# Reading a nanobody interface, swap by swap

The target is an ACT domain-containing protein from Alphaproteobacteria.

Target sequence: MLTMLRAEGRVPQSATRVFPTVQTACFSVTADADPGMLSRVLGPVAKRGLVIDRVNALREEGADPVLLIDMQVSGLDDQGRDIVAAVLSQTVGVRSVLVCDKHAGRAA

Starting nanobody, numbered sequentially along the chain: QVQLQESGGGLVQPGGSLRLSCAASGDTSNFIIYGWYRQSPGKQRELVATINKNGRIMHVYSVKGRFTISRENAKNAWYLQMNSLKPEDTGVYYCHAIDESLDISWGQGTQVTVSS

Here is the predicted structure of the unmutated complex.
Amino acid sequence: MLTMLRAEGRVPQSATRVFPTVQTACFSVTADADPGMLSRVLGPVAKRGLVIDRVNALREEGADPVLLIDMQVSGLDDQGRDIVAAVLSQTVGVRSVLVCDKHAGRAA
Amino acid sequence: QVQLQESGGGLVQPGGSLRLSCAASGDTSNFIIYGWYRQSPGKQRELVATINKNGRIMHVYSVKGRFTISRENAKNAWYLQMNSLKPEDTGVYYCHAIDESLDISWGQGTQVTVSS
């Protein structure tokens, strides 16, 4: 599991380029367990020209089997995150979308 | 230029109901997704519900069964019926629409406060 660290600002001359707090959007998607589902969930991020930092997909067994997809994306501003969440919510087979920011604290 | 305006917010006791309305003006013919976000103090804005131009609905898990999004086909309006309200539903609710170019339009926000 990645350890989240918060970068603190400081101001030497070489650090006038302070590493910003990296804002990573985390999308937790619950979707139908069907063969094309993962590809459809990844599509909106790719369409915005971004490379996904991390994706985990787990097929959950049970009476109503689902695909649980956790997707982490850096480089989305607040508006882009909101657009991706809304587009995912209307993606065929997606049942729910939860979005939050993850404060990485420091680029690793 | 499209303008979105929310109405229907207010103060309500836990267990109560509110109906939010979003009215759009201007040319909305390119809209494909309509929805609601909310923002509590100190938190980031979060998706609540969406409806597409064909009527498909999604609600986030925390409001499923309590909130209902709807859209009037003949009007530039969509709604959020909010039942069984809880204090954690308190926040500013923003309507939004996404067009075919995947650009988003926002309303100004309406306050919903759920408290005794």
């Amino acid at each position: 599991m990645l350890t989240m660290l918060r970068a603190e600002g400081r101001v030497p001359q070489s650090a006038t380029r302070v590493f910003p707090t990296v804002q990573t959007a985390c999308f937790s998607v619950t979707a139908d367990a069907d063969p094309g589902m993962l590809s459809r969930v990844l599509g909106p991020v790719a369409k915005r020209g971004l490379v996904i930092d991390r994706v985990n997909a787990l097929r959950e067994e049970g009476a109503d089997p689902v695909l649980l997809i956790d997707m982490q994306v850096s480089g989305l501003d607040d508006q882009g995150r909101d657009i991706v969440a809304a587009v995912l919510s209307q993606t065929v087979g997606v049942r729910s979308v939860l979005v939050c920011d993850k404060h990485a604290g420091r680029a690793a | 230029q499209v303008q979105l305006q929310e109405s229907g917010g207010g103060l309500v006791q836990p267990g109560g109901s509110l109906r939010l309305s979003c009215a759009a003006s201007g040319d909305t013919s390119n809209f494909i997704i309509y929805g609601w976000y909310r923002q509590s103090p100190g938190k980031q804005r979060e998706l609540v519900a969406t409806i597409n131009k064909n009527g498909r609905i999604m609600h986030v898990y925390s409001v499923k069964g309590r909130f209902t999004i709807s859209r009037e086909n003949a009007k530039n309006a969509w709604y959020l019926q909010m039942n069984s309200l809880k204090p954690e539903d308190t926040g500013v609710y923003y309507c939004h629409a996404i067009d075919e170019s995947l650009d988003i339009s926002w309303g100004q926000g309406t306050q919903v406060t759920v408290s005794s």

All structures and binding effects described here are computed predictions, not measurements.

## CDR3 and the end of CDR2

The nanobody's Leu102, in CDR3, rests against the target's Lys47. What verdict describes the predicted effect of Leu102 to Gly on binding?

Decline. The mutant has no reliable modelled pose, so the starting sequence remains the working design. Glycine leaves no side chain to meet Lys47 and may also make the loop too flexible.

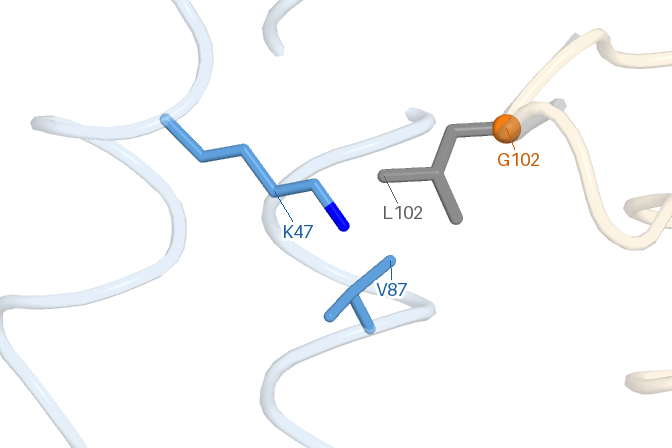
Leu102 to Gly, overlaid on the earlier pose near target Lys47 and Val87, with the old side chain gray, the new residue orange and the target's residues blue. Each close-up shows one of several predicted models, with close polar atoms joined by dashes; some don't hold up in repeat predictions, and the text doesn't count them.

Ile57, in CDR2, only grazes the target's Gln90. Should we expect Ile57 to Thr to boost binding?

Yes, a boost is predicted, and Thr57 enters the working design. Threonine touches Gln90 just as lightly, so the contacts do not explain the gain. A smaller, more polar side chain may simply suit the edge of the interface.

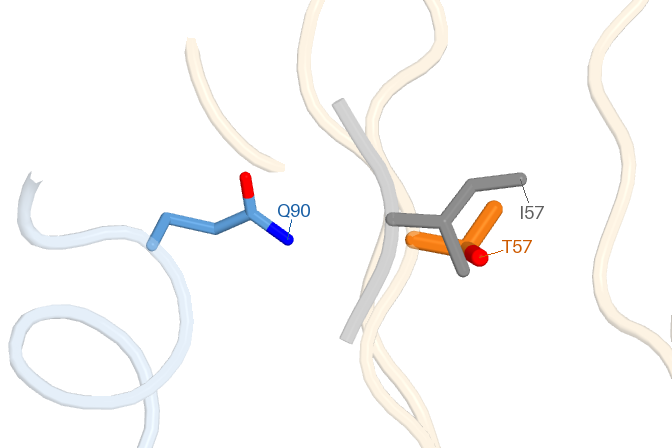
Ile57 to Thr beside target Gln90.

Next door, the binder's Met58 lies against the target's Ser89. Is it true or false that Met58 to Asn would raise affinity?

True, predicted affinity goes up, and Asn58 is kept. Asparagine still packs against Ser89 and adds hydrogen bonds to the target's backbone at Ser89, Val94 and Arg95. Where the helix gives way to a loop and strand, exposed backbone probably favors an amide over methionine's largely nonpolar chain.

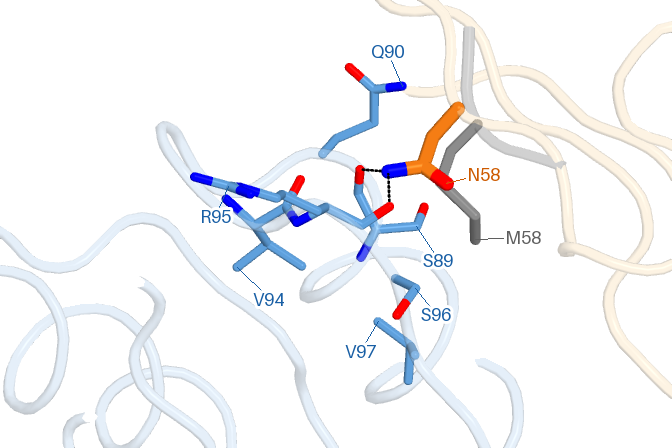
Met58 to Asn among target Ser89, Gln90, Val94 and Arg95.

Arg56, in CDR2, hydrogen-bonds to the backbone of the target's Val94 and, through its own backbone, to Gln90. Leu102 still meets Lys47. Does combining Arg56 to Tyr with Leu102 to Ile give a better, worse or equivalent binder?

A worse one, by prediction, and neither swap is kept. Tyr56 retains only the bond to Gln90, while Ile102 leaves Lys47 and just brushes the target's Ile83. Either loss could matter, and this mutant cannot separate them.

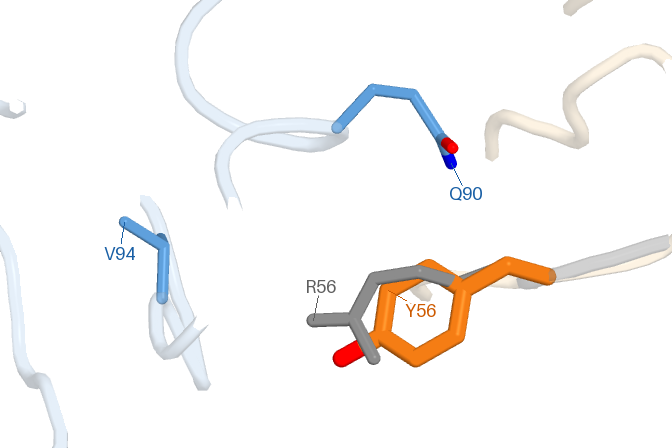
Arg56 to Tyr near target Gln90 and Val94, with the earlier binder overlaid on the new pose.

## CDR1 and CDR2 along the target helix

Ile32, in CDR1, has no consistent contact with the target. What does Ile32 to Tyr do to predicted binding?

Decline. The drop is large, and the swap is set aside. Tyr32 makes only glancing contact with the target's Val87, while the framework residue Gln44 stops packing against the target's Arg81. The bulky ring may shift how the nanobody sits, though these small changes hardly account for so steep a fall.

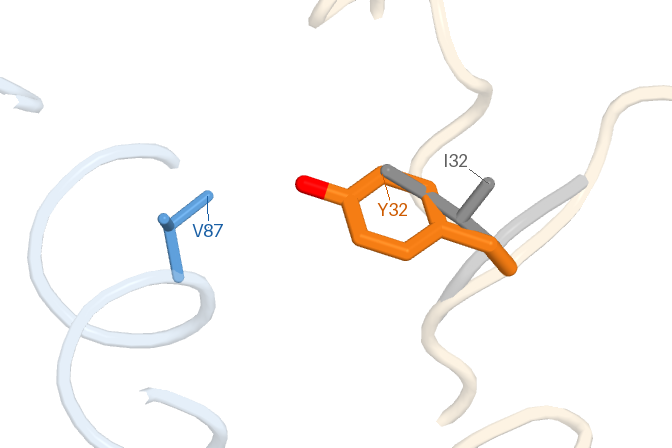
Ile32 to Tyr beside target Val87.

Thr50, in CDR2, packs against the target's Ala86 and Gln90 and hydrogen-bonds to Ser89 and Gln90, reaching the latter through its backbone too. Is Thr50 to Ser likely to strengthen binding?

No, expect a sharp decline; Thr50 stays. Serine preserves the hydrogen bonds but loses the contact with Ala86. Threonine's extra methyl group probably fills a small space against the helix and helps hold the hydroxyl in position.

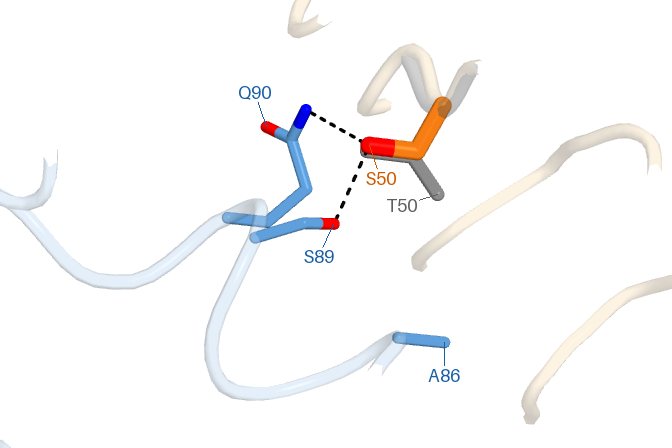
Thr50 to Ser against target Ala86, Ser89 and Gln90.

The binder's Asn52 both packs against and hydrogen-bonds to the target's Gln90. Would Asn52 to Pro boost affinity, true or false?

False; predicted affinity falls a long way, and the swap is dropped. No dependable pose emerges. Proline has no amide side chain to offer Gln90, and its rigid ring may distort CDR2.

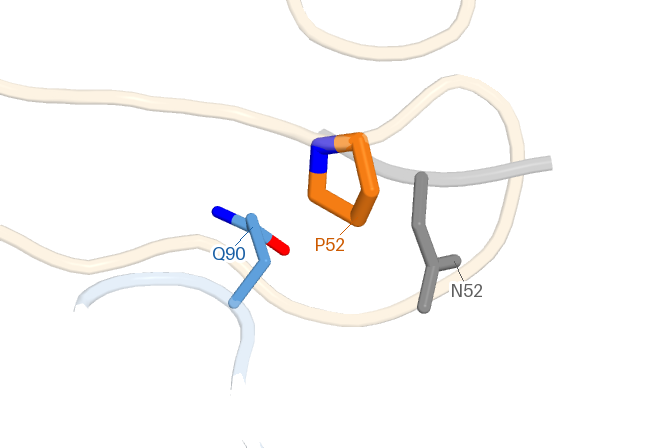
Asn52 to Pro beside target Gln90.

## CDR3 and the loops around it

Ile104, in CDR3, sits against Gln79 and Ile83 of the target helix. How does Ile104 to Met rate: better, worse or equivalent?

Worse, in the prediction, so Ile104 remains. Methionine keeps Ile83 but trades Gln79 for the target's Asp82, and the binder's Gln44 loses its packing on Arg81. A flexible, unbranched chain may fit this patch less snugly than isoleucine.

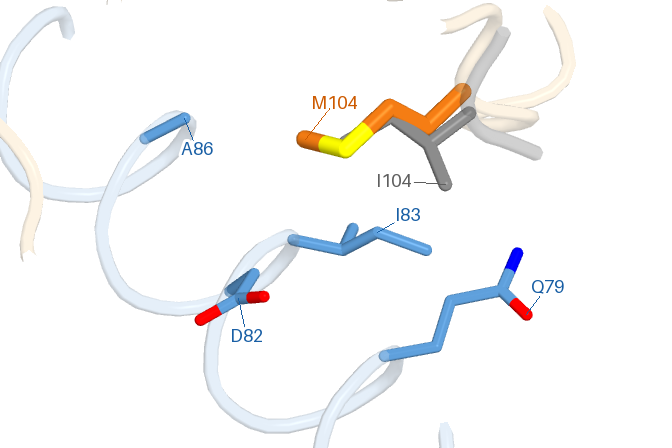
Ile104 to Met among target Gln79, Asp82, Ile83 and Ala86.

The binder's Arg56 bonds to the target's Gln90 and Val94, and its Leu102 leans on Lys47. Which word sums up the expected effect of Arg56 to Lys together with Leu102 to Gly?

Decline. It is a steep one, with no trustworthy pose, and both swaps are discarded. Gly102 already unsettled the modelled complex on its own in the starting design, so it may be responsible here. Lysine keeps arginine's charge but has fewer hydrogen-bond donors; its own effect is unknown.

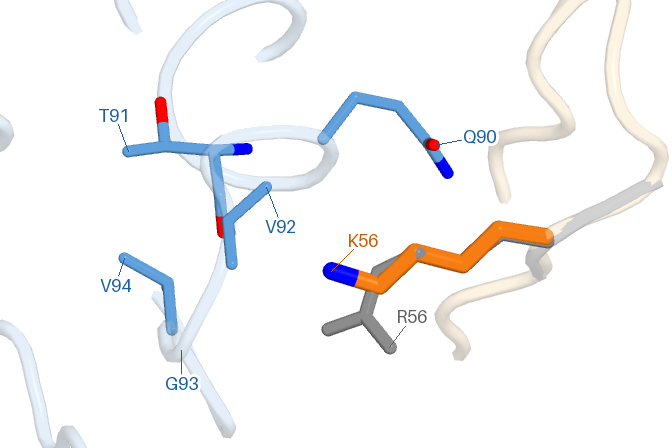
Arg56 to Lys, overlaid on the earlier pose, near target residues Gln90 to Val94.

In the working design, Ile32 still lacks a steady partner and Leu102 still packs against the target's Lys47. Should we expect a boost from Ile32 to Tyr combined with Leu102 to Asp?

Yes, a boost is likely, and both swaps join the working design. Asp102 keeps the packing and adds a salt bridge to Lys47. Tyr32 again only skims Val87, and the binder's Gln44 gains a hydrogen bond to Arg81.

Tyr32 alone did much worse on the same background, so Asp102 makes the difference between those two mutants, probably by pairing with the lysine's positive charge. Whether Tyr32 contributes anything alongside it is unknown.

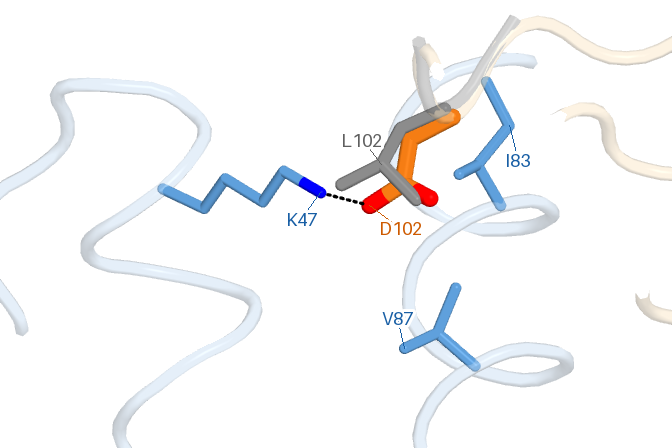
Leu102 to Asp near target Lys47, Ile83 and Val87.

The binder's Arg56 now hydrogen-bonds to the target's backbone at Ser89 and Val94, besides its own backbone bond to Gln90. Is it true or false that Arg56 to His would increase affinity?

False; predicted affinity stays about level, and the working design keeps arginine. Histidine gives up Ser89 and Val94 but adds a second hydrogen bond to Gln90, while Gln44 loses its bond to the target's Arg81. The new bond may offset the losses, which suggests that arginine's particular contacts are replaceable.

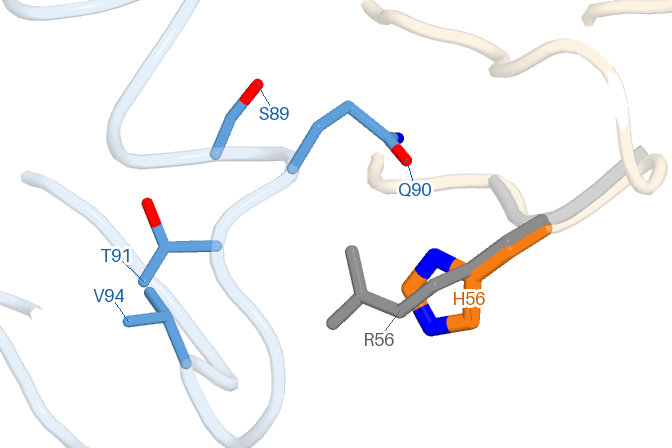
Arg56 to His among target Ser89, Gln90, Thr91 and Val94.

Back in CDR3, Ile104 packs against the target's Gln79 and Ile83. Would Ile104 to Tyr make a better, worse or equivalent binder?

A far worse one, as modelled, and it is not adopted. Yet tyrosine keeps both contacts and adds a hydrogen bond to Gln79, and the binder's Ile33 gains contact with Ala86. The contacts do not explain the result. Since methionine also did worse, the site may prefer a compact, branched shape.

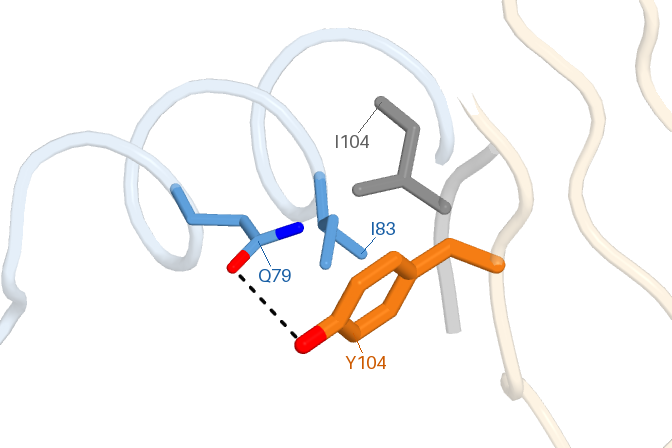
Ile104 to Tyr against target Gln79 and Ile83.

Ile98 and Ile104, both in CDR3, share the target's Ile83, and Ile104 also reaches Gln79. What is predicted for Ile98 to Val together with Ile104 to Val?

Decline. The loss is large, so both isoleucines stay. Val104 holds the same partners, but Val98 leaves Ile83 and makes only faint contact with the target's Ala86. Removing a carbon from each side chain probably thins the hydrophobic cover over Ile83, although neither swap was tested alone.

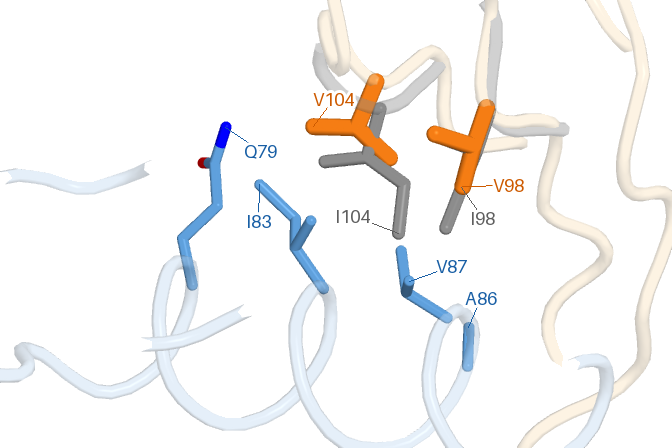
Ile98 to Val and Ile104 to Val near target Gln79, Ile83, Ala86 and Val87.

## Around the target's Gln90

The binder's Thr50 nestles against the target's Ala86 and Gln90, with hydrogen bonds to Ser89 and Gln90. Can we expect Thr50 to Tyr to improve binding?

No, expect a severe decline, which leaves the working design unchanged. The mutant cannot be placed on the target with confidence. The ring is probably too big for a spot so close to the helix. With serine apparently too small, threonine looks closely matched to the space.

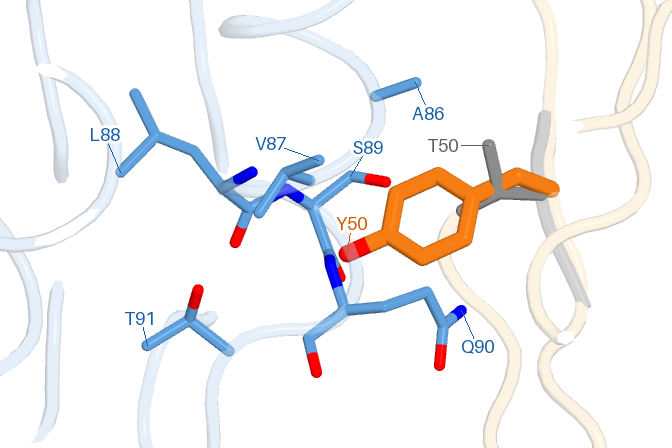
Thr50 to Tyr, overlaid on the earlier pose, against target residues Ala86 to Thr91.

The binder's Asn52 presses against the target's Gln90 and hydrogen-bonds to it. Would Asn52 to Gln raise affinity, true or false?

False; predicted affinity drops sharply, and Asn52 is retained. The modelled pose becomes uncertain. Glutamine carries the same amide one carbon farther out, so the position of that group seems to matter as much as its chemistry.

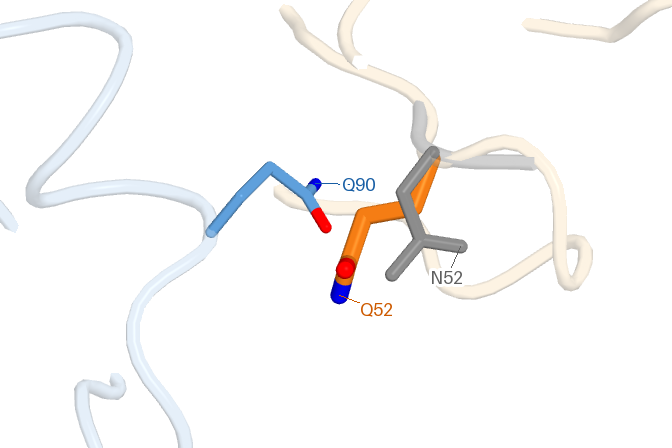
Asn52 to Gln, overlaid on the earlier pose, beside target Gln90.

Ile33, in CDR1, lies against the target's Val87 and Gln90. Is the Ile33 to Ser mutant better, worse or equivalent?

Much worse, by prediction, and the swap is rejected. No convincing pose is found. A small polar serine probably cannot cover the nonpolar Val87 or support Gln90 as isoleucine does.

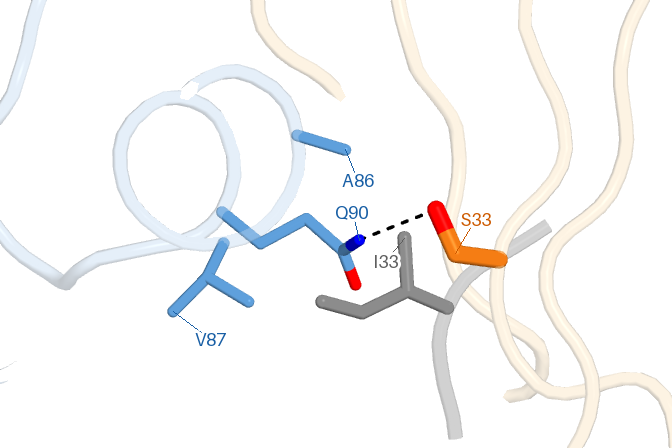
Ile33 to Ser near target Ala86, Val87 and Gln90.

The binder's Arg56 bonds to the target's Ser89, Gln90 and Val94, while Asp102 forms its salt bridge with Lys47. What verdict fits the predicted effect of Arg56 to Trp plus Asp102 to Leu?

Decline. The fall is large, and neither swap is carried forward. Trp56 keeps the backbone bond to Gln90 and packs against the target's Val92, but loses the other bonds. Leu102 touches Lys47 without a salt bridge, and Gln44 no longer hydrogen-bonds to Arg81. The result echoes the earlier mutant that paired Tyr32 with Leu102, so the lost charge is a plausible cause, though tryptophan may contribute.

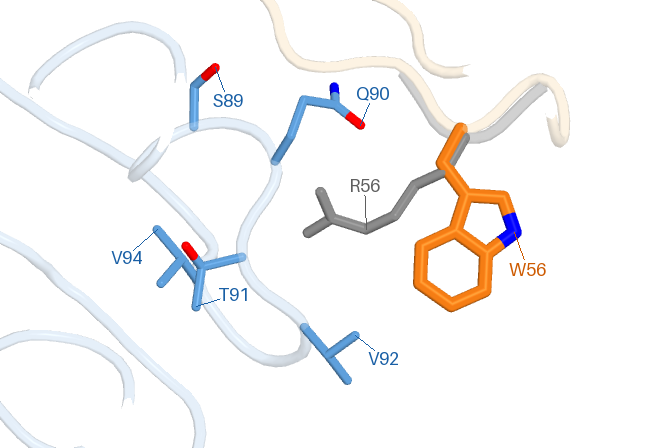
Arg56 to Trp among target Ser89, Gln90, Thr91, Val92 and Val94.

## The whole interface

The best design combines Ile32 to Tyr, Ile57 to Thr, Met58 to Asn and Leu102 to Asp. It is predicted to bind far better than the starting nanobody, with a confidently modelled interface.

Final sequence: QVQLQESGGGLVQPGGSLRLSCAASGDTSNFYIYGWYRQSPGKQRELVATINKNGRTNHVYSVKGRFTISRENAKNAWYLQMNSLKPEDTGVYYCHAIDESDDISWGQGTQVTVSS

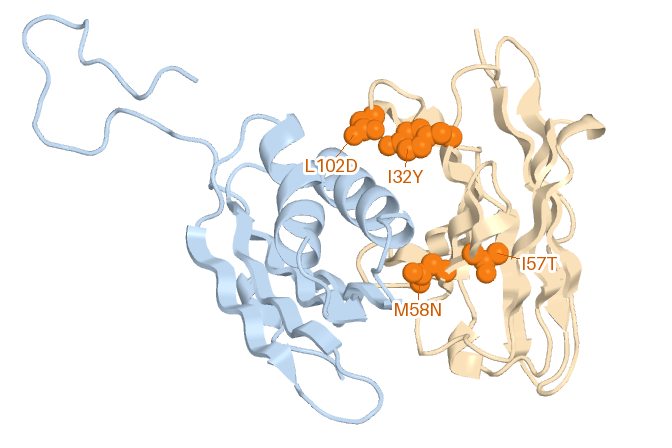
The final complex, with the target pale blue, the binder pale orange and the side chains that differ from the start as orange spheres.

The predictions favor a binder that fits closely along the target helix from Gln79 to Gln90. Binder residues Ile33, Ile98 and Ile104 supply branched hydrophobic cover for the target's Val87 and Ile83. Thr50 and Asn52 provide short polar side chains of just the right size around Gln90. The framework, never varied here, also takes part: Tyr37, Arg45 and Trp106 meet the target's Asp82, Gln44 meets Arg81, and Leu47 meets Ala85.

At the edges, the predictions favor polar groups: an amide at binder position 58 for the target's backbone at Ser89, Val94 and Arg95, and an aspartate at 102 for Lys47. Threonine is preferred to isoleucine at 57, and arginine and histidine serve about equally at 56.

They argue against shrinking or enlarging Thr50, replacing Asn52 with proline or glutamine, putting serine at 33, and shortening both CDR3 isoleucines together. They also disfavor methionine or tyrosine at 104, glycine at 102, and Tyr32 without Asp102.